Q: The target is the Bacterial toxin 50 domain-containing protein from a Brevundimonas species.

Target sequence: MTAQAGRFGNAIARVTPGTAQRAQVIQQRTQQANLATHPEGWNRLNAAKQAVHSPGTNREGASILNESASKLFERHAGLGQTVAGTRGAPGFRERITEPGRVIGQVVDRAGNAQATDSAIVHYSRTGYHIVPSNPSGNPMFFPVP

Starting minibinder: MKKYNYAFYEKDGKYYLWVKDDDGNEAILEYTKEQIEQAYYEMTYMGEYAEEILEDYEDDKEQ

A model of the two together, with the target as the first chain:
């Protein structure tokens, strides 16, 4: 990261934004590479499955995603933490997190709802869908038995 | 209310969850040691976990 110097003189050399932009390009390339390993169909939204977890169409007692699934996918899919299986193989799931932002409500069997910044992306041949999961840094919802 | 049979087991240093519903749909998921504790909690306390596993698995069976 280049320090900005000399801004008060009108002939200031521009600070190159290259380090931040290059990090973003590398992340996008990594994301694209990982998504390219996914079997056909995995990277398309499964609207029917997503509706189960969407306001207005949700199944009773389901966790509810309050943000666009496709926007969350665009930002995070391919970059999440593996929580089941192996990327590209059946059963693969990845956890995505937006620190500091509530993206949905996770609901347990007893009907207790908790705001969360985190969700799990599920994959199958018919597409992906995103289900809210326990908040980052909050183990209270998932006690060890 | 749909009922699920399930079992967690360990084999060759890896951890697994087997799930089956009353219609005969069946799946096995693989976990690392770190991942299995969260899967155990979700299977025990989150009603939709088994259903989500089986729905994804059924899609993959359709060829």
């Amino acid at each position: 990261m280049t320090a900005q110097a000399g801004r008060f003189g009108n002939a200031i050399a521009r600070v190159t934004p290259g380090t931040a932009q290059r990090a973003q390009v590398i992340q996008q390339r990594t994301q694209q590479a990982n998504l390219a390993t996914h079997p056909e169909g995995w990277n398309r939204l499964n609207a029917a499955k997503q509706a189960v977890h969407s306001p207005g169409t949700n199944r009773e007692g389901a966790s509810i995603l309050n943000e666009s699934a496709s926007k969350l996918f665009e930002r995070h899919a391919g970059l999440g933490q593996t929580v089941a299986g192996t990327r590209g193989a059946p059963g693969f799931r990845e956890r995505i997190t937006e620190p500091g932002r509530v993206i949905g409500q996770v609901v347990d069997r007893a009907g207790n709802a908790q705001a969360t910044d985190s969700a799990i992306v599920h994959y199958s041949r018919t597409g992906y869908h995103i289900v809210p999961s326990n908040p980052s840094g909050n183990p209270m919802f998932f006690p060890v038995p | 209310m749909k009922k699920y049979n399930y079992a967690f087991y360990e084999k060759d240093g890896k951890y697994y969850l087997w799930v089956k519903d009353d219609d005969g749909n069946e799946a096995i998921l693989e976990y690392t040691k770190e991942q299995i504790e969260q899967a155990y909690y979700e299977m025990t306390y989150m009603g939709e976990y088994a259903e989500e596993i089986l729905e994804d698995y059924e899609d993959d069976k359709e060829q």

A: Every structure and binding effect here is computed, not measured.

Q: What happens on changing the binder's aspartate 59 to leucine?

A: Predicted affinity decreases sharply. Asp59, in helix 2, forms a salt bridge with the target's Lys49 and hydrogen bonds with its Ser124 and Thr126. Leucine's hydrocarbon side chain can do neither, which probably explains why no reliable binding position emerges.

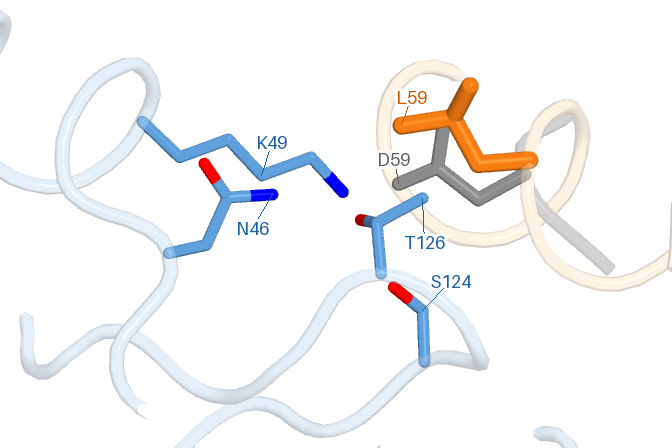
Aspartate 59 to leucine on the parent's pose, with the old side chain gray, the new one orange, and target Lys49, Ser124 and Thr126 blue. These views use one predicted model apiece and draw its polar contacts as dashes; only those that persist from model to model count as bonds in the text.

Q: And tyrosine 45 to glutamine?

A: This is predicted to be tolerated, with no real change, so the parent stays. Both residues hydrogen-bond from helix 1 to target Arg109, backbone to backbone, a link that needs no particular side chain.

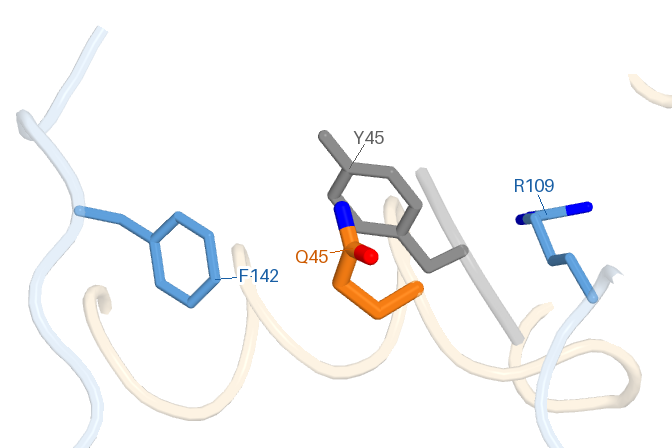
Tyrosine 45 to glutamine, with target Arg109 and Phe142.

Q: What about tyrosine 31 to tryptophan with glutamate 52 to asparagine?

A: The design comes out far behind in the prediction. In the parent, Tyr31 in strand 3 rests against target Ala84, and Glu52 in helix 2 hydrogen-bonds to target His53 and His129. The new design cannot be placed with confidence; the bulkier ring, the lost charge or both could be responsible.

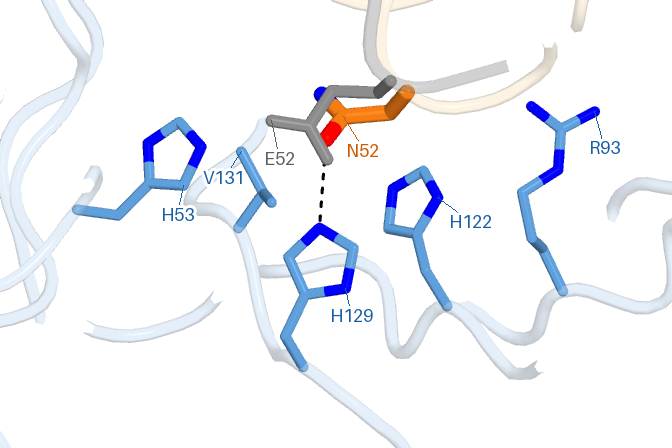
Glutamate 52 to asparagine, with target His53, His122 and His129.

Q: How does glutamate 52 to aspartate fare?

A: Computed binding goes up, and this becomes the parent. Asp52 keeps the hydrogen bonds to target His53 and His129 with a side chain one carbon shorter, which may let the binder settle differently. Binder Tyr31 gains a hydrogen bond to target Arg93, for example, while other binder residues lose theirs to target Ser63, Thr82 and Gly85.

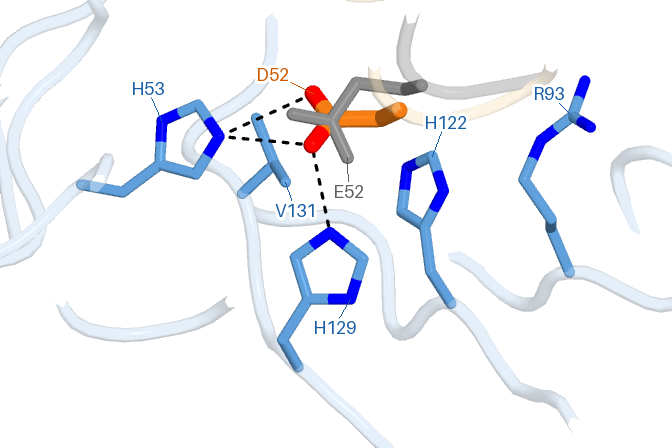
Glutamate 52 to aspartate, with target His53, His122 and His129.

Q: What does aspartate 59 to glutamate do?

A: Predicted affinity decreases. The charge is retained, but the binding position becomes uncertain. Aspartate's shorter reach seems to suit the target's Lys49, Ser124 and Thr126 better.

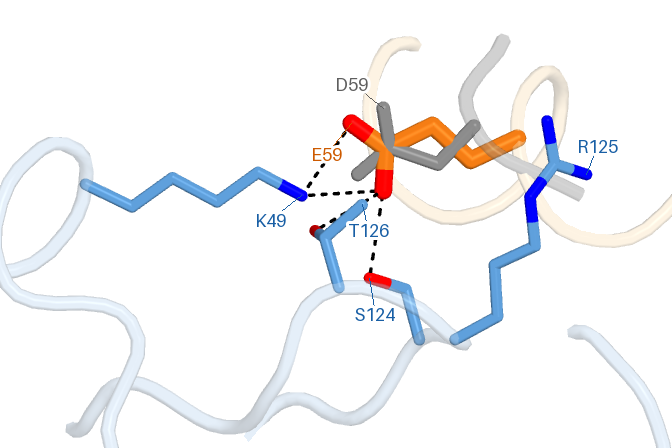
Aspartate 59 to glutamate, with target Lys49, Ser124, Arg125 and Thr126.

Q: And aspartate 60 to asparagine?

A: It comes out behind in the prediction. This helix 2 residue still touches target Ser124 and hydrogen-bonds to the backbone of target Arg125, and it adds contact with target Pro90. Those contacts don't explain the loss, though removing a negative charge near an arginine may matter.

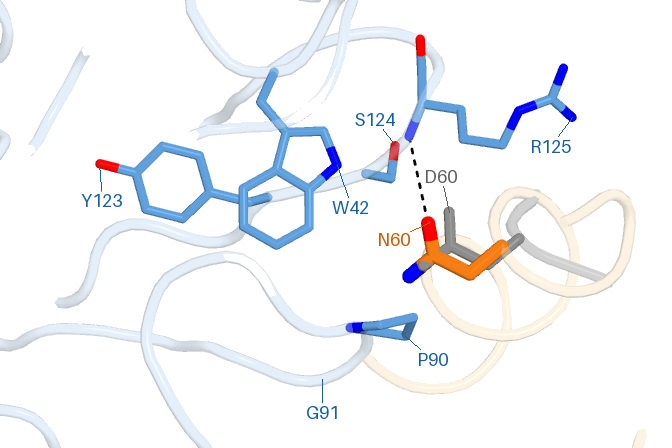
Aspartate 60 to asparagine, with target Pro90, Ser124 and Arg125.

Q: What about tyrosine 31 to lysine with aspartate 56 to histidine?

A: The pair is predicted to be very damaging. In the parent, Tyr31 contacts target Ala84 and Arg93, while Asp56, in helix 2, has a salt bridge to target Lys49 and a hydrogen bond to target His122. No dependable complex emerges once they are replaced, and this design alone cannot separate the two effects.

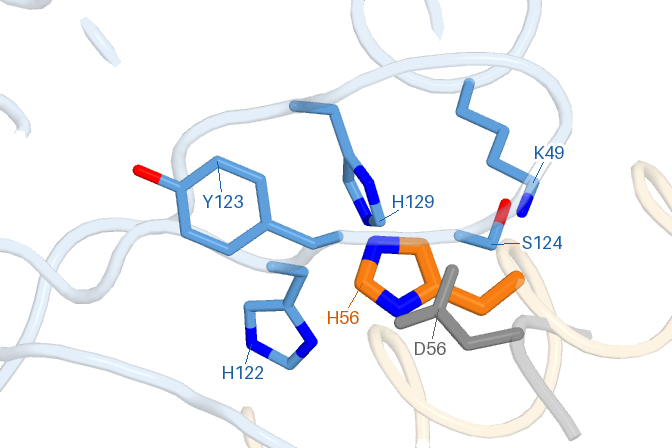
Aspartate 56 to histidine on the parent's pose, with target Lys49, His122 and Ser124.

Q: And aspartate 56 to histidine by itself?

A: Computed binding goes down steeply. The binder again lacks a reliable position, so this substitution is enough for a large loss. Histidine, bulkier and mostly neutral, presumably cannot replace a carboxylate beside target Lys49.

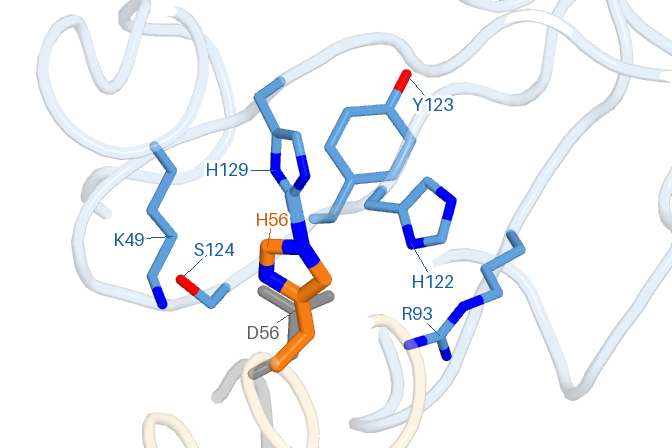
Aspartate 56 to histidine, with target Lys49, Arg93 and His122.

Q: How about tyrosine 41 to arginine with tyrosine 49 to histidine?

A: Predicted affinity decreases. In helix 1, Arg41 keeps tyrosine's contact with target Met140 but loses the packing and hydrogen bond with target Asn134. In helix 2, His49 only grazes target Ile120, which the parent's Tyr49 lies against. Either lost tyrosine could account for the drop.

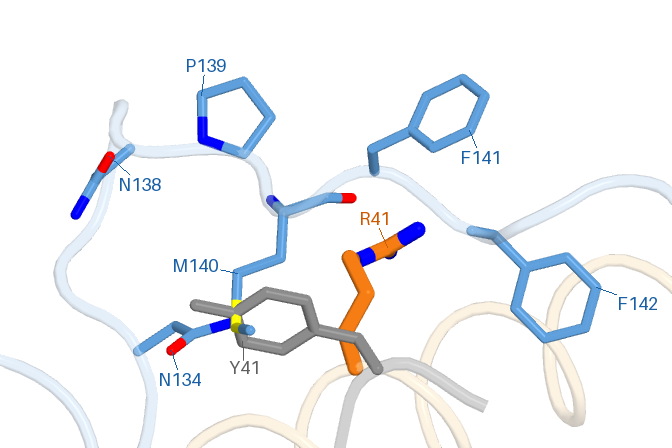
Tyrosine 41 to arginine, with target Asn134, Met140 and Phe142.

Q: What does tyrosine 41 to aspartate do?

A: It is predicted to be damaging. Asp41 touches the target's Phe141 and Pro143 instead of its Asn134 and Met140. A small charged group is probably a poorer match than an aromatic ring for this largely hydrophobic patch.

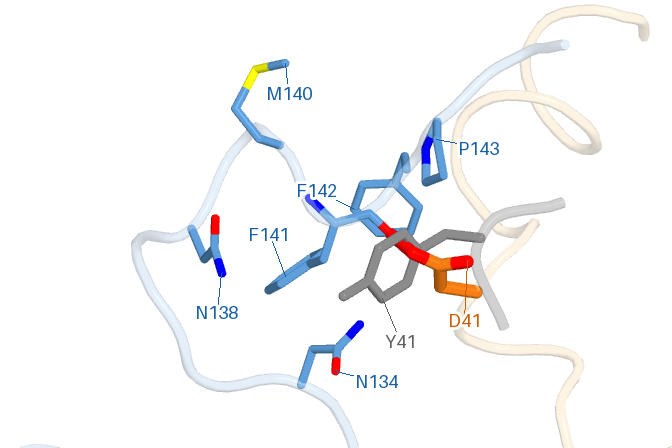
Tyrosine 41 to aspartate, with target Asn134, Met140, Phe141 and Pro143.

Q: And glutamate 51 to phenylalanine?

A: The design comes out ahead in the prediction and becomes the parent. This helix 2 position gives up a salt bridge with target Arg59, which the ring only brushes, so the local contacts don't explain the gain. The benefit may be indirect, as binder Tyr49 acquires a hydrogen bond to target His122.

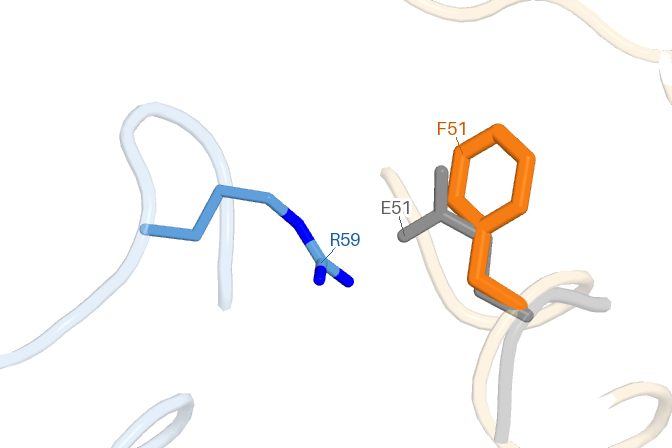
Glutamate 51 to phenylalanine, with target Arg59.

Q: What about tyrosine 41 to aspartate with aspartate 56 to glutamate?

A: Computed binding goes down a long way. Asp41 still touches target Met140 and now hydrogen-bonds to target Asn134. Glu56 keeps the bond to target His122, but its salt bridge moves from the target's Lys49 to its Arg93. Asp41 alone costs less in an earlier parent, which suggests, without proving, that the longer acid at 56 adds harm.

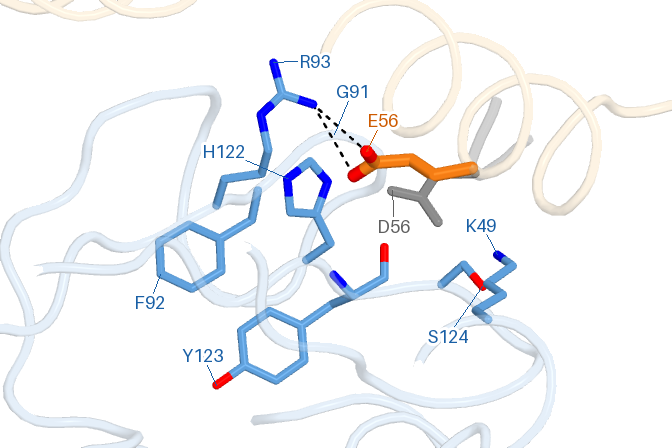
Aspartate 56 to glutamate, with target Lys49, Arg93 and His122.

Q: And tyrosine 31 to tryptophan with tyrosine 41 to asparagine?

A: Predicted affinity decreases greatly. The parent's Tyr31 meets target Ala84 and Arg93, and its Tyr41 meets target Asn134 and Met140. Disturbing both patches may be why no convincing placement is found, but neither substitution is isolated.

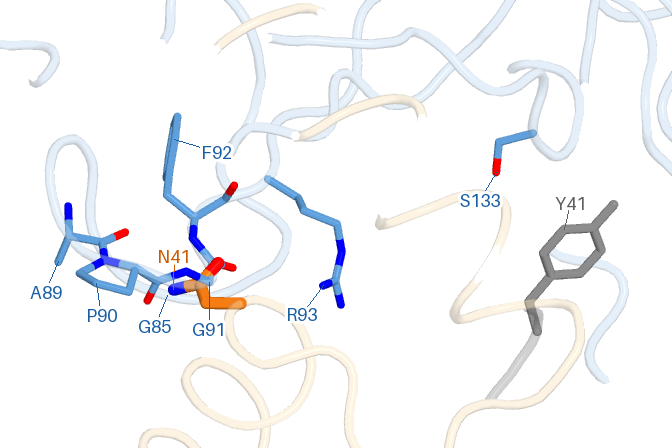
Tyrosine 41 to asparagine on the parent's pose, with target Phe92, Arg93 and Ser133.

Q: How does glutamate 42 to isoleucine fare with aspartate 59 to leucine?

A: It comes out far behind in the prediction. The parent's Glu42, in helix 1, leans on target Ile120, and the new contacts are too uncertain to read. Losing Asp59's polar bonds could suffice, as it seems to in the starting design, so isoleucine's effect is unknown.

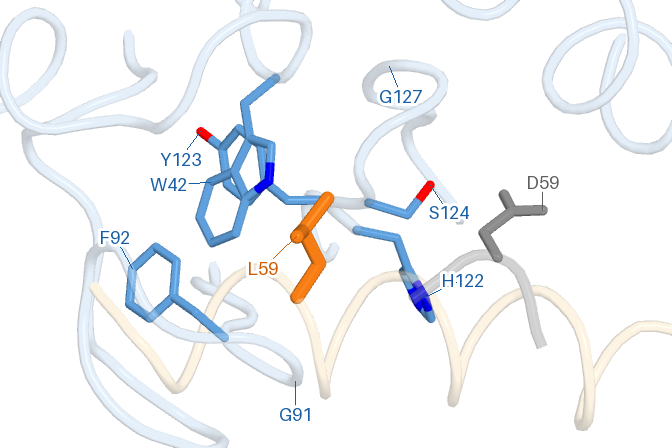
Aspartate 59 to leucine on the parent's pose, with target His122, Tyr123 and Ser124.

Q: What does aspartate 59 to glutamate do in the current parent?

A: Computed binding goes down again. Here Glu59 keeps the salt bridge to target Lys49 and the hydrogen bonds to target Ser124 and Thr126, but no longer nestles against that serine. Fit appears to matter as well as charge.

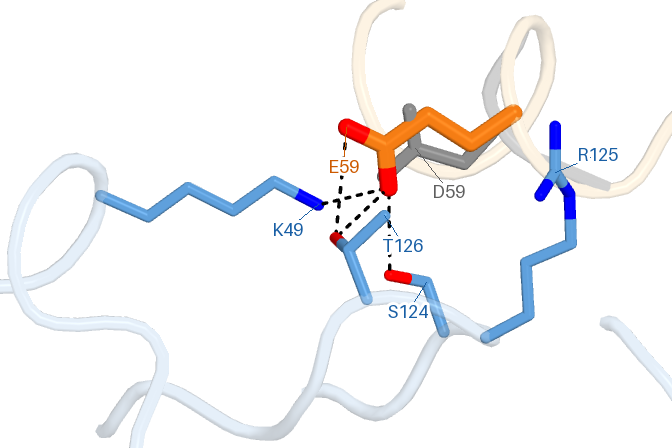
Aspartate 59 to glutamate, with target Lys49, Ser124 and Thr126.

Q: What about tyrosine 45 to aspartate with aspartate 56 to isoleucine?

A: Together they are predicted to be severely damaging, and no trustworthy complex emerges. In the parent, Tyr45 bonds to target Arg109 through its backbone, whereas Asp56 uses its charge to engage target Lys49. Nonpolar isoleucine is therefore the likelier cause, though Asp45 may contribute.

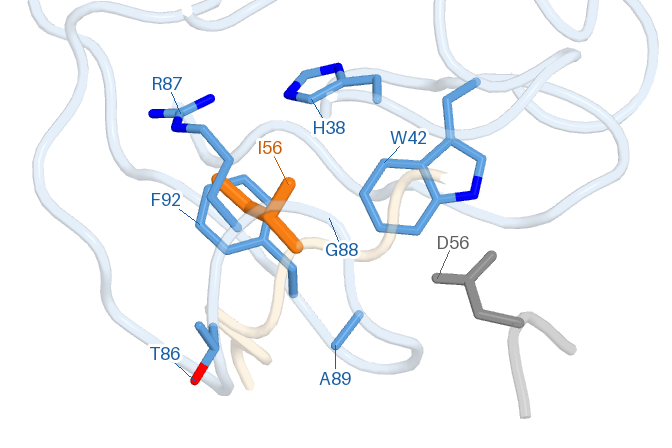
Aspartate 56 to isoleucine on the parent's pose, with target Trp42, Arg87 and Phe92.

Q: And tyrosine 6 to lysine with tyrosine 49 to asparagine?

A: Predicted affinity decreases sharply. In strand 1, Tyr6 only skims target Arg109, and lysine puts a like charge beside it. Asn49 loses tyrosine's hydrogen bonds to target Arg93 and His122 and scarcely reaches target Val131. Repulsion and lost contact may both count.

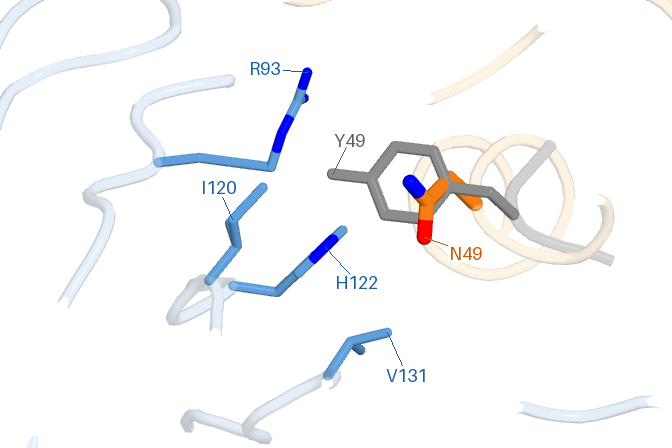
Tyrosine 49 to asparagine, with target Arg93, His122 and Val131.

Q: How about glutamate 37 to leucine with glutamate 42 to aspartate?

A: The pair is predicted to be strongly advantageous and is carried forward. Both sit in helix 1. Glu37 has no steady partner, whereas Leu37 lightly touches target Phe142. Asp42 has less contact with target Ile120 than Glu42 does, and binder Met46 now rests on that isoleucine. Less charge and crowding near hydrophobic surface may help, but such light contacts don't fully explain the gain, and neither substitution can take sole credit.

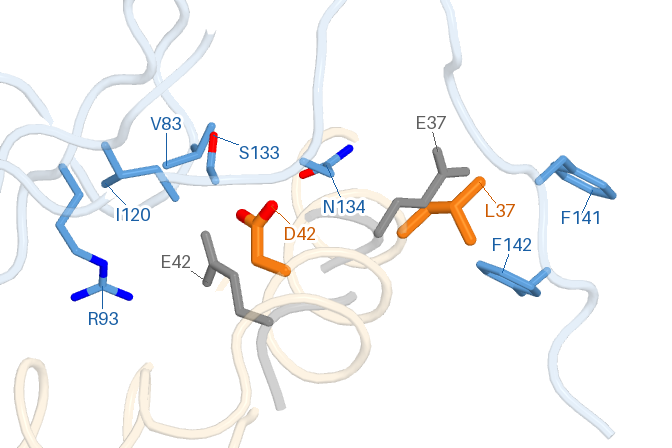
Glutamate 37 to leucine and glutamate 42 to aspartate, with target Val83, Ile120, Asn134 and Phe142.

Q: Which design is best overall?

A: The one combining Leu37, Asp42, Phe51 and Asp52. It comes out far ahead of the start in the prediction, with a confidently modelled interface.

Its sequence: MKKYNYAFYEKDGKYYLWVKDDDGNEAILEYTKEQILQAYYDMTYMGEYAFDILEDYEDDKEQ

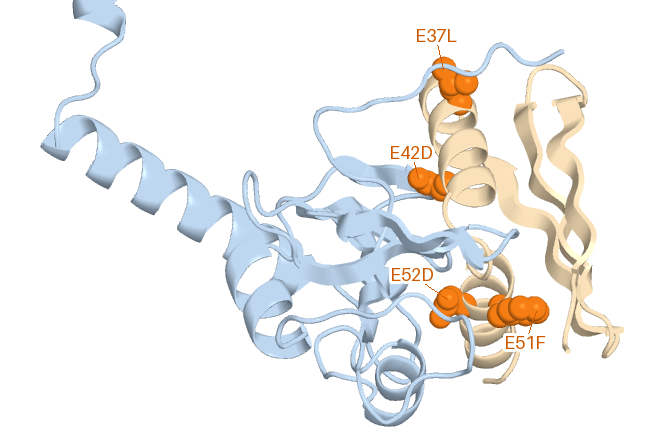
The final complex, with the target pale blue, the binder pale orange and the side chains that differ from the start as orange spheres.

Q: What does this target want from a binder?

A: The predictions favor short acidic side chains along helix 2: Asp52 for target His53 and His129, Asp56 and Asp59 for target Lys49 and nearby polar groups, and Asp60 beside target Ser124 and Arg125.

They also favor keeping tyrosines, which can both pack and hydrogen-bond: Tyr41 by target Met140, Tyr31 by target Ala84 and Arg93, and Tyr49 by target Arg93 and His122, although the evidence for 31 and 49 comes only from paired substitutions. Phe51 and the combination of Leu37 with Asp42 are preferred to the original glutamates, and position 45 accepts glutamine in the starting design.

They argue against lengthening or neutralizing Asp59, replacing Asp56, neutralizing Asp60, putting an acid at 41 and, less certainly, placing a positive charge near target Arg109.